The target is a DUF695 domain-containing protein from Sphingomonadaceae: MGFFDWFKRRVQPPAEAAPPPAPEVLEPDTPWRVGCGDDDVWMIDPEGVRRSVALADLFAIAIEASDTGTAGLDVWWLFYGEDEDLAFSAPLGAAGQAAMVARLSTLPGFRHDRLAEATESSDVDTFVLWQRPFD

The starting antibody Fv, with its heavy chain (HC) and light chain (LC) each numbered sequentially: VH: EVQLLQSGAELVRPGALVKLSCKASGFTFTRSRIHWVKQRPEQGLEWFGWILPRNGKTIYDPKFQGKASITADTSSNTAYLQLSSLTSEDTAVYYCAGRGNFLGGDEYWGQGTSVTVSS VL: DVLMTQTPLSLPVSLGDQASISCRSSQSLPQEPGNNFFEWYLQKPGQSPKLLIYKISRRYSGVPDRFSGSGSGTDFTLKISRVEAEDLGVYYCFQGMQLPATFGGGTKLEIK

The two are predicted to dock like this:
């Protein structure tokens, strides 16, 4: 996991690289939102920026707990796209998470046990919930 | 056994071209990025770039773009580093490195290939 | 480019000593979720580098618990609580958080 993986040049703009929908006038801090539609999984950050990855291009889903962030222990969803680059991240517990999980749970090979572990753990760790099967 | 096996030592003249190979076995070649790293005698390590064999996408350190060309052949599970216009500064050991699975698995380094550029 | 400066360049020790190696980056490294690629490597003579610590503080499989990593921002540290003979060699820090990925210059851990 830690080896030469990198951060790189991604997050690429989603295929819908057109400007994100203008957020409605929001308070300075809006909650993070996540969702999974028929064809994509997406997030909207507190600044209203939308990022997504098509389910056809989704390569992996993980949850990572880290103590090296700016605000103590942070737990994040990680979504990896077509080039195996990180497409976007969103905090665990983001608005819409339950509906998103319900939809993602239908992916063949989705690790419900790993999701449960990630939800219960407060240790630094990375929990791989799903990887696209090798073909 | 999982391994990255690199091609043998090269003794070449300035201005020449050399192509080094890195053969993967025991893991899924197409799902792992393969990195190339240079180590000059008595010096540290320099990262050149990586390739994702599945789609051929490459990323280079800009300082080596034009000097180095990274390719992969998924039918033979082999990554390649081609170095052109060789000079004495290219005398080094070159490593390939990768891991067994995306987001997990063990890290693997090749044994290194020594390239000597001699006038 | 992010310059990674290791100190000391040479660290002579007696077996059983505690050792501490510092790595300082020339600029604060971006630490985004899923993007923490700060690592420590050990290279013994005639061998390829071996991963010791990844994500700043996580020990790689098989690495003894006498190794620990810490740090944030520009300052990172590798500690060995009790040096053993197999720990001798050259230690490198590495960042892959900002392109191009870069290694530190190395710290040689050697017997006094």
């Amino acid at each position: 996991m830690g080896f030469f993986d990198w951060f790189k040049r991604r997050v690429q703009p989603p295929a819908e690289a057109a400007p994100p929908p203008a957020p409605e006038v929001l308070e300075p801090d809006t909650p993070w939102r996540v969702g999974c539609g028929d064809d994509d999984v997406w997030m909207i950050d507190p600044e209203g920026v939308r990022r997504s990855v098509a389910l056809a291009d989704l390569f992996a889903i993980a949850i990572e707990a880290s103590d090296t962030g700016t605000a103590g222990l942070d737990v994040w969803w990680l979504f990896y796209g077509e080039d195996e680059d990180l497409a976007f991240s969103a905090p665990l517990g983001a608005a819409g998470q339950a509906a998103m999980v319900a939809r993602l749970s239908t992916l063949p090979g989705f690790r419900h046990d790993r999701l449960a572990e990630a939800t219960e753990s407060s240790d630094v760790d990375t929990f791989v919930l799903w990887q696209r099967p090798f073909d | 056994e999982v391994q990255l096996l690199q091609s043998g030592a090269e003794l070449v003249r300035p201005g020449a071209l050399v192509k080094l190979s890195c053969k993967a076995s025991g893991f899924t070649f197409t799902r792992s990025r393969i990195h190339w790293v240079k180590q000059r005698p008595e010096q540290g390590l320099e990262w050149f770039g990586w390739i994702l064999p599945r789609n051929g996408k490459t990323i280079y350190d800009p300082k080596f773009q034009g000097k180095a060309s990274i390719t992969a052949d998924t039918s033979s599970n082999t990554a390649y580093l081609q170095l052109s216009s060789l000079t004495s500064e290219d005398t080094a050991v070159y490593y390939c490195a990768g891991r067994g699975n995306f987001l997990g698995g063990d890290e693997y380094w090749g044994q290194g290939t020594s390239v000597t550029v001699s006038s | 480019d992010v310059l990674m400066t290791q100190t000391p360049l040479s660290l002579p020790v007696s077996l059983g000593d505690q050792a501490s190696i510092s790595c300082r980056s020339s600029q604060s490294l971006p630490q985004e979720p899923g993007n923490n690629f700060f690592e420590w490597y050990l290279q013994k003579p005639g061998q390829s580098p071996k991963l010791l610590i990844y994500k700043i503080s996580r020990r790689y499989s098989g690495v003894p618990d006498r190794f620990s990593g810490s740090g944030s921002g520009t300052d990172f540290t590798l500690k060995i609580s009790r040096v053993e003979a197999e720990d001798l060699g050259v230690y490198y820090c590495f960042q892959g958080m900002q392109l191009p990925a870069t290694f530190g210059g190395g710290t040689k851990l050697e017997i006094k």

All structures and binding changes here are computed predictions, unconfirmed by measurement.

## Design 1: Both chains

With HC Arg31 to Ser, HC Leu103 to Phe, LC Glu32 to Val and LC Phe37 to Ile, the binder is predicted to bind more readily. In CDR-H3, Phe103 keeps leucine's contacts with target Tyr80 and Val128, gives up Met1, and adds Ala60, Ala62 and Gln131. HC Ser31 still touches target Phe134 but loses a hydrogen bond to the Arg132 backbone. LC Ile37 trades target Phe7 for Asp5, and LC position 32 makes no steady contact either way.

No single substitution can take the credit. All four carry forward into the parent, the best design so far.

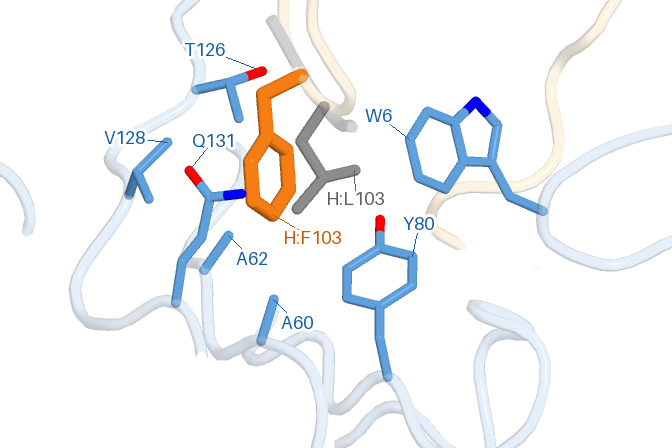
HC Leu103 to Phe near target Tyr80 and Val128, with the old side chain gray, the new one orange and target residues blue. Each close-up shows one of several predicted models, with close polar atoms joined by dashes; the text counts only contacts that most of the models share.

## Design 2: HC 102

Predicted binding with HC Phe102 to Ala worsens. This CDR-H3 ring rests against target Phe59, Tyr80 and Glu84, while alanine reaches only Phe59. A methyl group probably leaves too much of this partly aromatic surface uncovered, so the parent keeps Phe102.

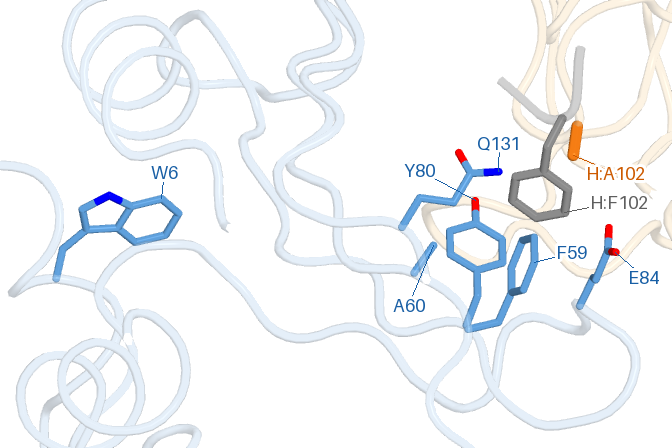
HC Phe102 to Ala beside target Phe59, Tyr80 and Glu84.

## Design 3: Four loops

The combination of HC Leu52 to Asn, HC Phe102 to Leu, LC Arg58 to Leu and LC Leu99 to Phe is worth a look because it impairs predicted binding. HC Asn52 only grazes target Asp83, where leucine lay against both Asp83 and Glu84. HC Leu102 also loses Glu84. LC Leu58 cannot replace arginine's salt bridge to target Glu64 or its hydrogen bonds, and LC Phe99 adds only fleeting contact.

The binder shifts, and any of these losses could contribute. The parent stays.

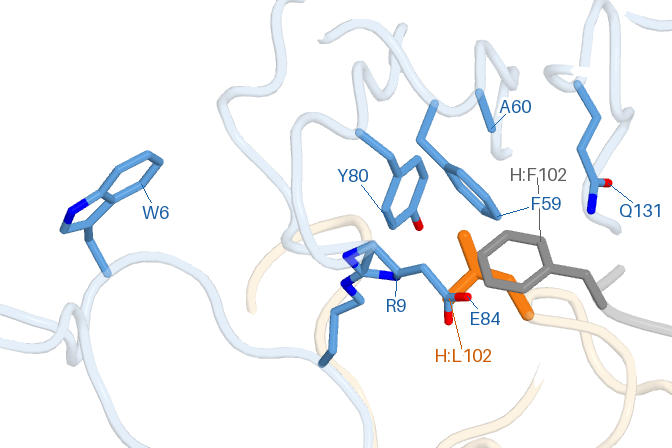
HC Phe102 to Leu near target Phe59, Tyr80 and Glu84.

## Design 4: HC 103

If HC Phe103 to Leu goes ahead, the parent is expected to be roughly matched as a binder. The restored leucine holds target Tyr80 and Val128 but loses Ala60, Ala62 and Gln131. The binder shifts and HC Phe102 picks up Ala60, perhaps compensating. Phe103 stays, though it seems unlikely to explain the first design's gain alone.

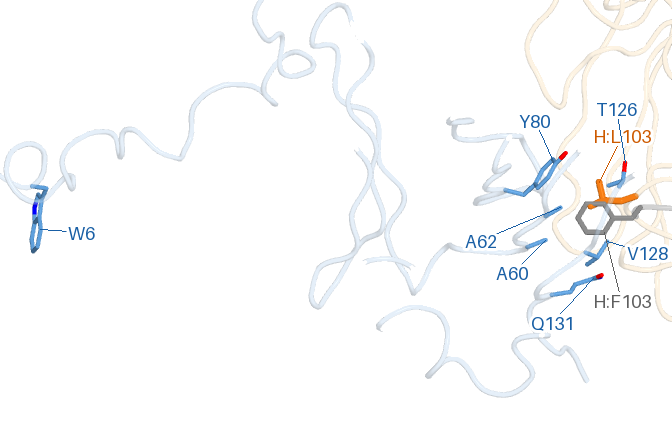
HC Phe103 to Leu near target Ala60, Ala62, Tyr80 and Val128.

## Design 5: HC 33 and 103, LC 57 and 96

Engineered into the parent, HC Arg33 to Lys, HC Phe103 to Met, LC Ser57 to Ala and LC Gly96 to Thr loosen modelled binding. In CDR-H1, Lys33 keeps the salt bridge to target Asp85 but loses arginine's hydrogen bonds to the Phe4 and Asp83 backbones. HC Met103 still covers target Tyr80 and Val128, and neither new LC residue makes steady contact.

Arginine's branched tip can serve more partners than lysine's single amine, which may matter here, but the pose also shifts and the cause is not isolated. None of the four is kept.

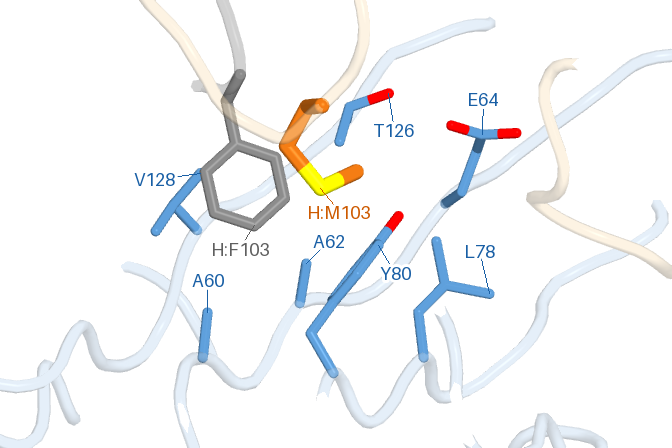
HC Phe103 to Met near target Ala62, Tyr80, Thr126 and Val128.

## Design 6: HC 106

Given HC Asp106 to Thr, the binder is predicted to bind more readily. Neither residue steadily touches the target, although HC Phe103, in the same loop, gains target Thr126. Removing a negative charge may suit this acidic target, or the loop may settle differently; direct contacts offer no explanation. Thr106 joins the parent.

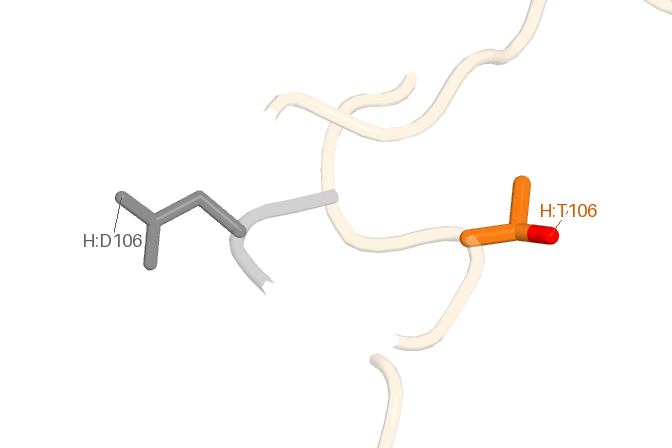
HC Asp106 to Thr, with the old binder laid onto the new pose and no target residue close enough to draw.

## Design 7: HC 107

Computed binding with HC Glu107 to Asp improves. The side chain keeps its charge, shortens by one carbon and still makes no steady target contact. The binder shifts, bringing HC Ser31 against target Phe59 and HC Phe103 against Gln131. The benefit is presumably indirect, through the seating of CDR-H3, and Asp107 carries forward.

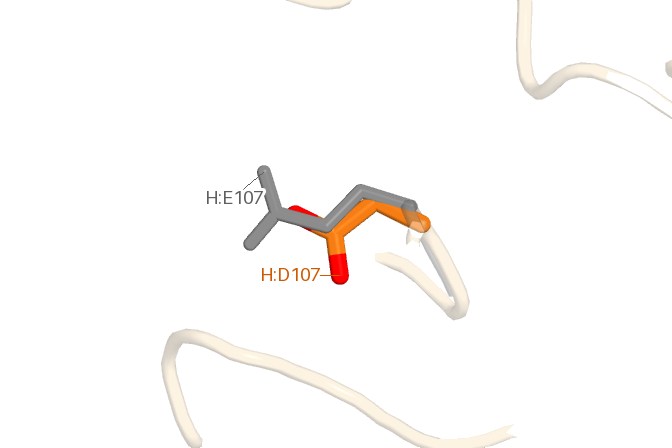
HC Glu107 to Asp, with no target residue close enough to draw.

## Design 8: HC 52

HC Leu52 to Asp deserves a look because it sharply impairs predicted binding. In CDR-H2, leucine lies against target Asp83 and Glu84, whereas aspartate puts a negative charge next to Glu84. Repulsion and lost packing probably both contribute. The binder shifts, HC Ser31, Lys57 and Phe103 each lose a contact, and the parent keeps leucine.

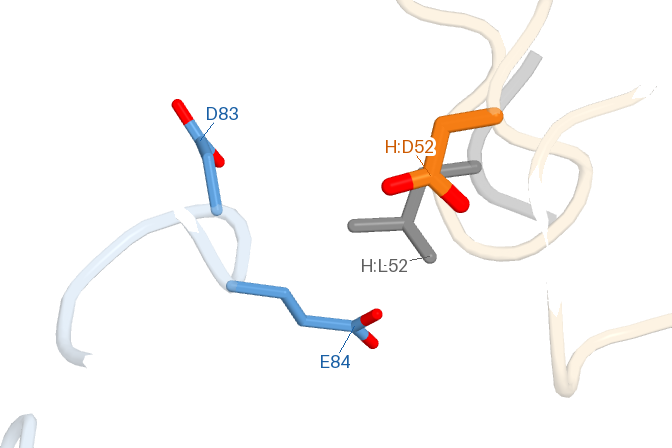
HC Leu52 to Asp beside target Asp83 and Glu84.

## Design 9: LC 34

If LC Gly34 to Ser goes ahead, the parent is predicted to be the far better binder. The backbone of this CDR-L1 glycine hydrogen-bonds to target Tyr80. Serine loses that bond and only brushes Leu86, while neighboring LC Pro33 leaves target Trp76. The loop may need glycine's compactness or its unusual backbone freedom, and Gly34 stays.

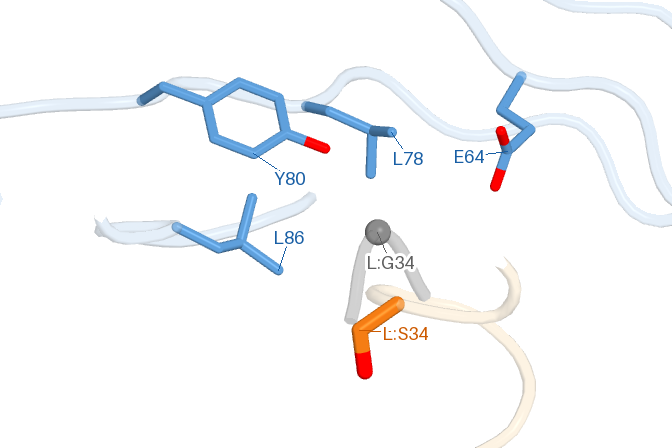
LC Gly34 to Ser near target Tyr80 and Leu86.

## Design 10: HC 52 and 102, LC 55 and 58

Built into the parent, HC Leu52 to Tyr, HC Phe102 to Gly, LC Lys55 to Arg and LC Arg58 to Glu greatly loosen predicted binding. No reliable bound structure emerges, so the new contacts are unknown. In the parent, both of these CDR-L2 residues form salt bridges with target Glu64. Reversing the charge at LC 58 plausibly creates repulsion, and HC Gly102 removes a well-packed ring. The set is dropped.

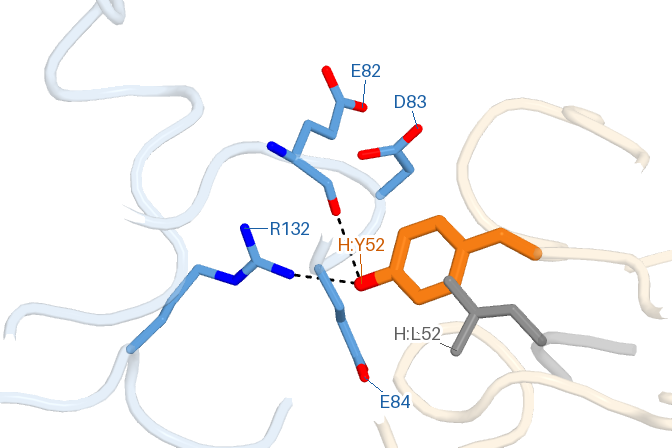
HC Leu52 to Tyr near target Asp83 and Glu84.

## Design 11: HC 30, LC 33, 55 and 58

Carrying HC Thr30 to Arg, LC Pro33 to Thr, LC Lys55 to Tyr and LC Arg58 to Lys, the binder is expected to bind far less readily. Its placement is too uncertain to read new contacts. The parent's HC Thr30 only skims target Phe134, but LC Pro33 rests on Trp76, and the two basic LC residues engage Glu64 and Thr126. Tyrosine cannot form a salt bridge, and lysine may not reproduce arginine's hydrogen bonds to the target's Ala65 and Asp125 backbones. Which change matters most is unresolved, and the parent stays.

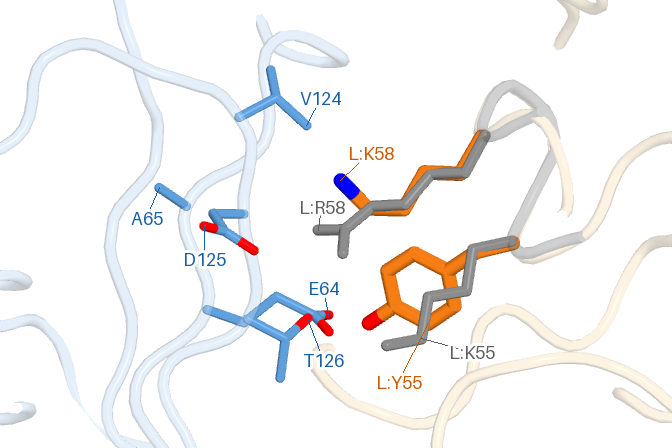
LC Arg58 to Lys and LC Lys55 to Tyr, laid onto the parent's pose near target Glu64, Asp125 and Thr126.

## Design 12: HC 55 and 103, LC 34 and 55

Predicted binding with HC Asn55 to Arg, HC Phe103 to Met, LC Gly34 to Arg and LC Lys55 to Tyr worsens greatly, again without a trustworthy pose. The set replaces HC Asn55, which hydrogen-bonds to target Asp83, and removes the LC charge paired with target Glu64. It also puts a long side chain at LC 34, where even serine fared badly. That is a plausible culprit, though not an isolated one, and nothing is kept.

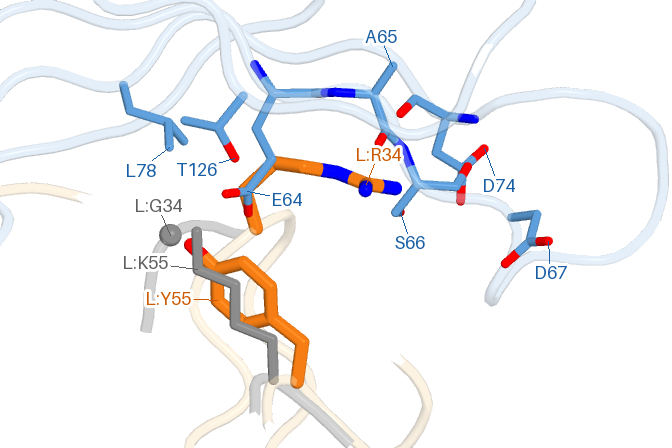
LC Gly34 to Arg and LC Lys55 to Tyr, laid onto the parent's pose near target Glu64, Leu78 and Thr126.

## Design 13: HC 52 again

HC Leu52 to Lys is worth examining because it impairs computed binding. Lysine gains a salt bridge to target Asp85 and a hydrogen bond to the Asp83 backbone, but loses Glu84. As the binder shifts, HC Arg33 and Lys57 each lose a contact with target Asp83.

Those two already pair with target Asp85, so a third positive charge may just compete. With either charge faring worse at HC 52, nonpolar packing seems the better fit, and leucine stays.

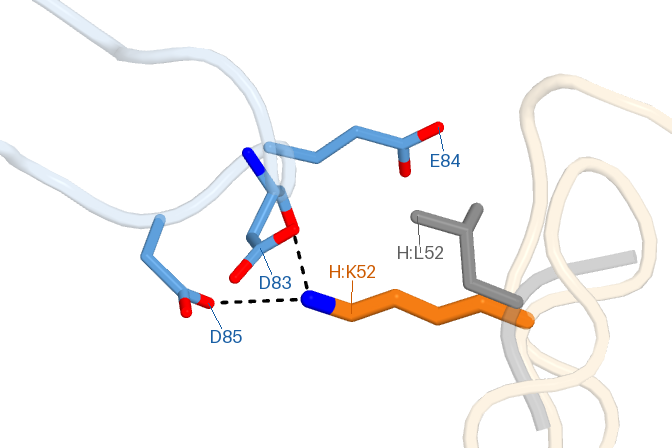
HC Leu52 to Lys beside target Asp83, Glu84 and Asp85.

## Design 14: HC 54

If HC Arg54 to Leu goes ahead, the parent is predicted to remain much the stronger binder. This CDR-H2 arginine forms a salt bridge with target Glu84 and lies against Phe134. Leucine loses both and merely grazes Arg132, suggesting that the position needs reach and positive charge. Arg54 stays.

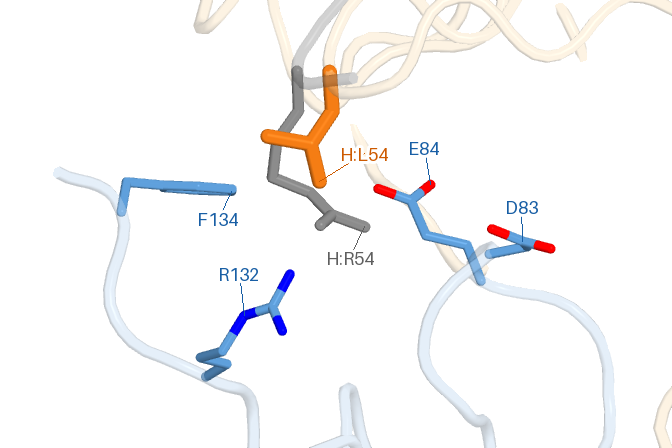
HC Arg54 to Leu near target Glu84, Arg132 and Phe134.

## What this target wants

Design 7 is the best overall, with a confidently modelled interface and far better predicted binding than the start. It carries HC Ser31, Phe103, Thr106 and Asp107, plus LC Val32 and Ile37.

Its sequence: VH: EVQLLQSGAELVRPGALVKLSCKASGFTFTSSRIHWVKQRPEQGLEWFGWILPRNGKTIYDPKFQGKASITADTSSNTAYLQLSSLTSEDTAVYYCAGRGNFFGGTDYWGQGTSVTVSS VL: DVLMTQTPLSLPVSLGDQASISCRSSQSLPQVPGNNIFEWYLQKPGQSPKLLIYKISRRYSGVPDRFSGSGSGTDFTLKISRVEAEDLGVYYCFQGMQLPATFGGGTKLEIK

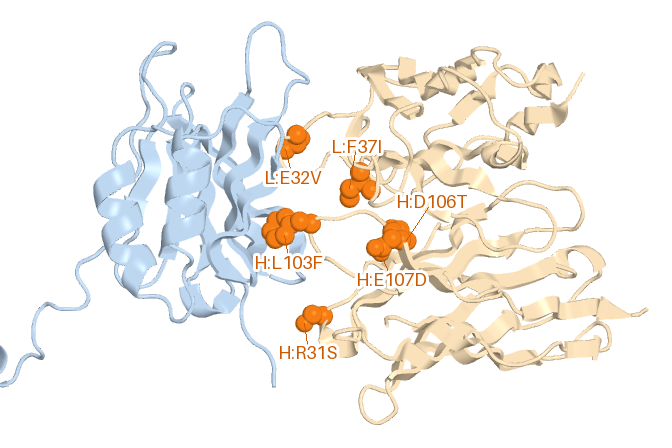
The final complex, with the target pale blue, the binder pale orange and side chains that differ from the start as orange spheres.

The predictions favor positive charges at two acidic sites. HC Arg33, Arg54 and Lys57 meet the target's Asp83, Glu84 and Asp85, supported by a hydrogen bond from HC Asn55 and nonpolar packing from HC Leu52. LC Lys55 and Arg58 meet target Glu64, although these two were only changed in combinations.

On the target's strands, the predictions favor a large ring at HC 102 against Phe59 and Tyr80, and a bulky hydrophobic residue at HC 103, where Phe and Leu do about equally well. They also favor glycine at LC 34, whose neighbor Pro33 rests on target Trp76. Away from direct contact, Thr at HC 106 and Asp at HC 107 each help.

The changes to avoid, by these predictions, are a charge at HC 52, a much smaller residue at HC 102, a side chain at LC 34, and loss of the arginine at HC 54.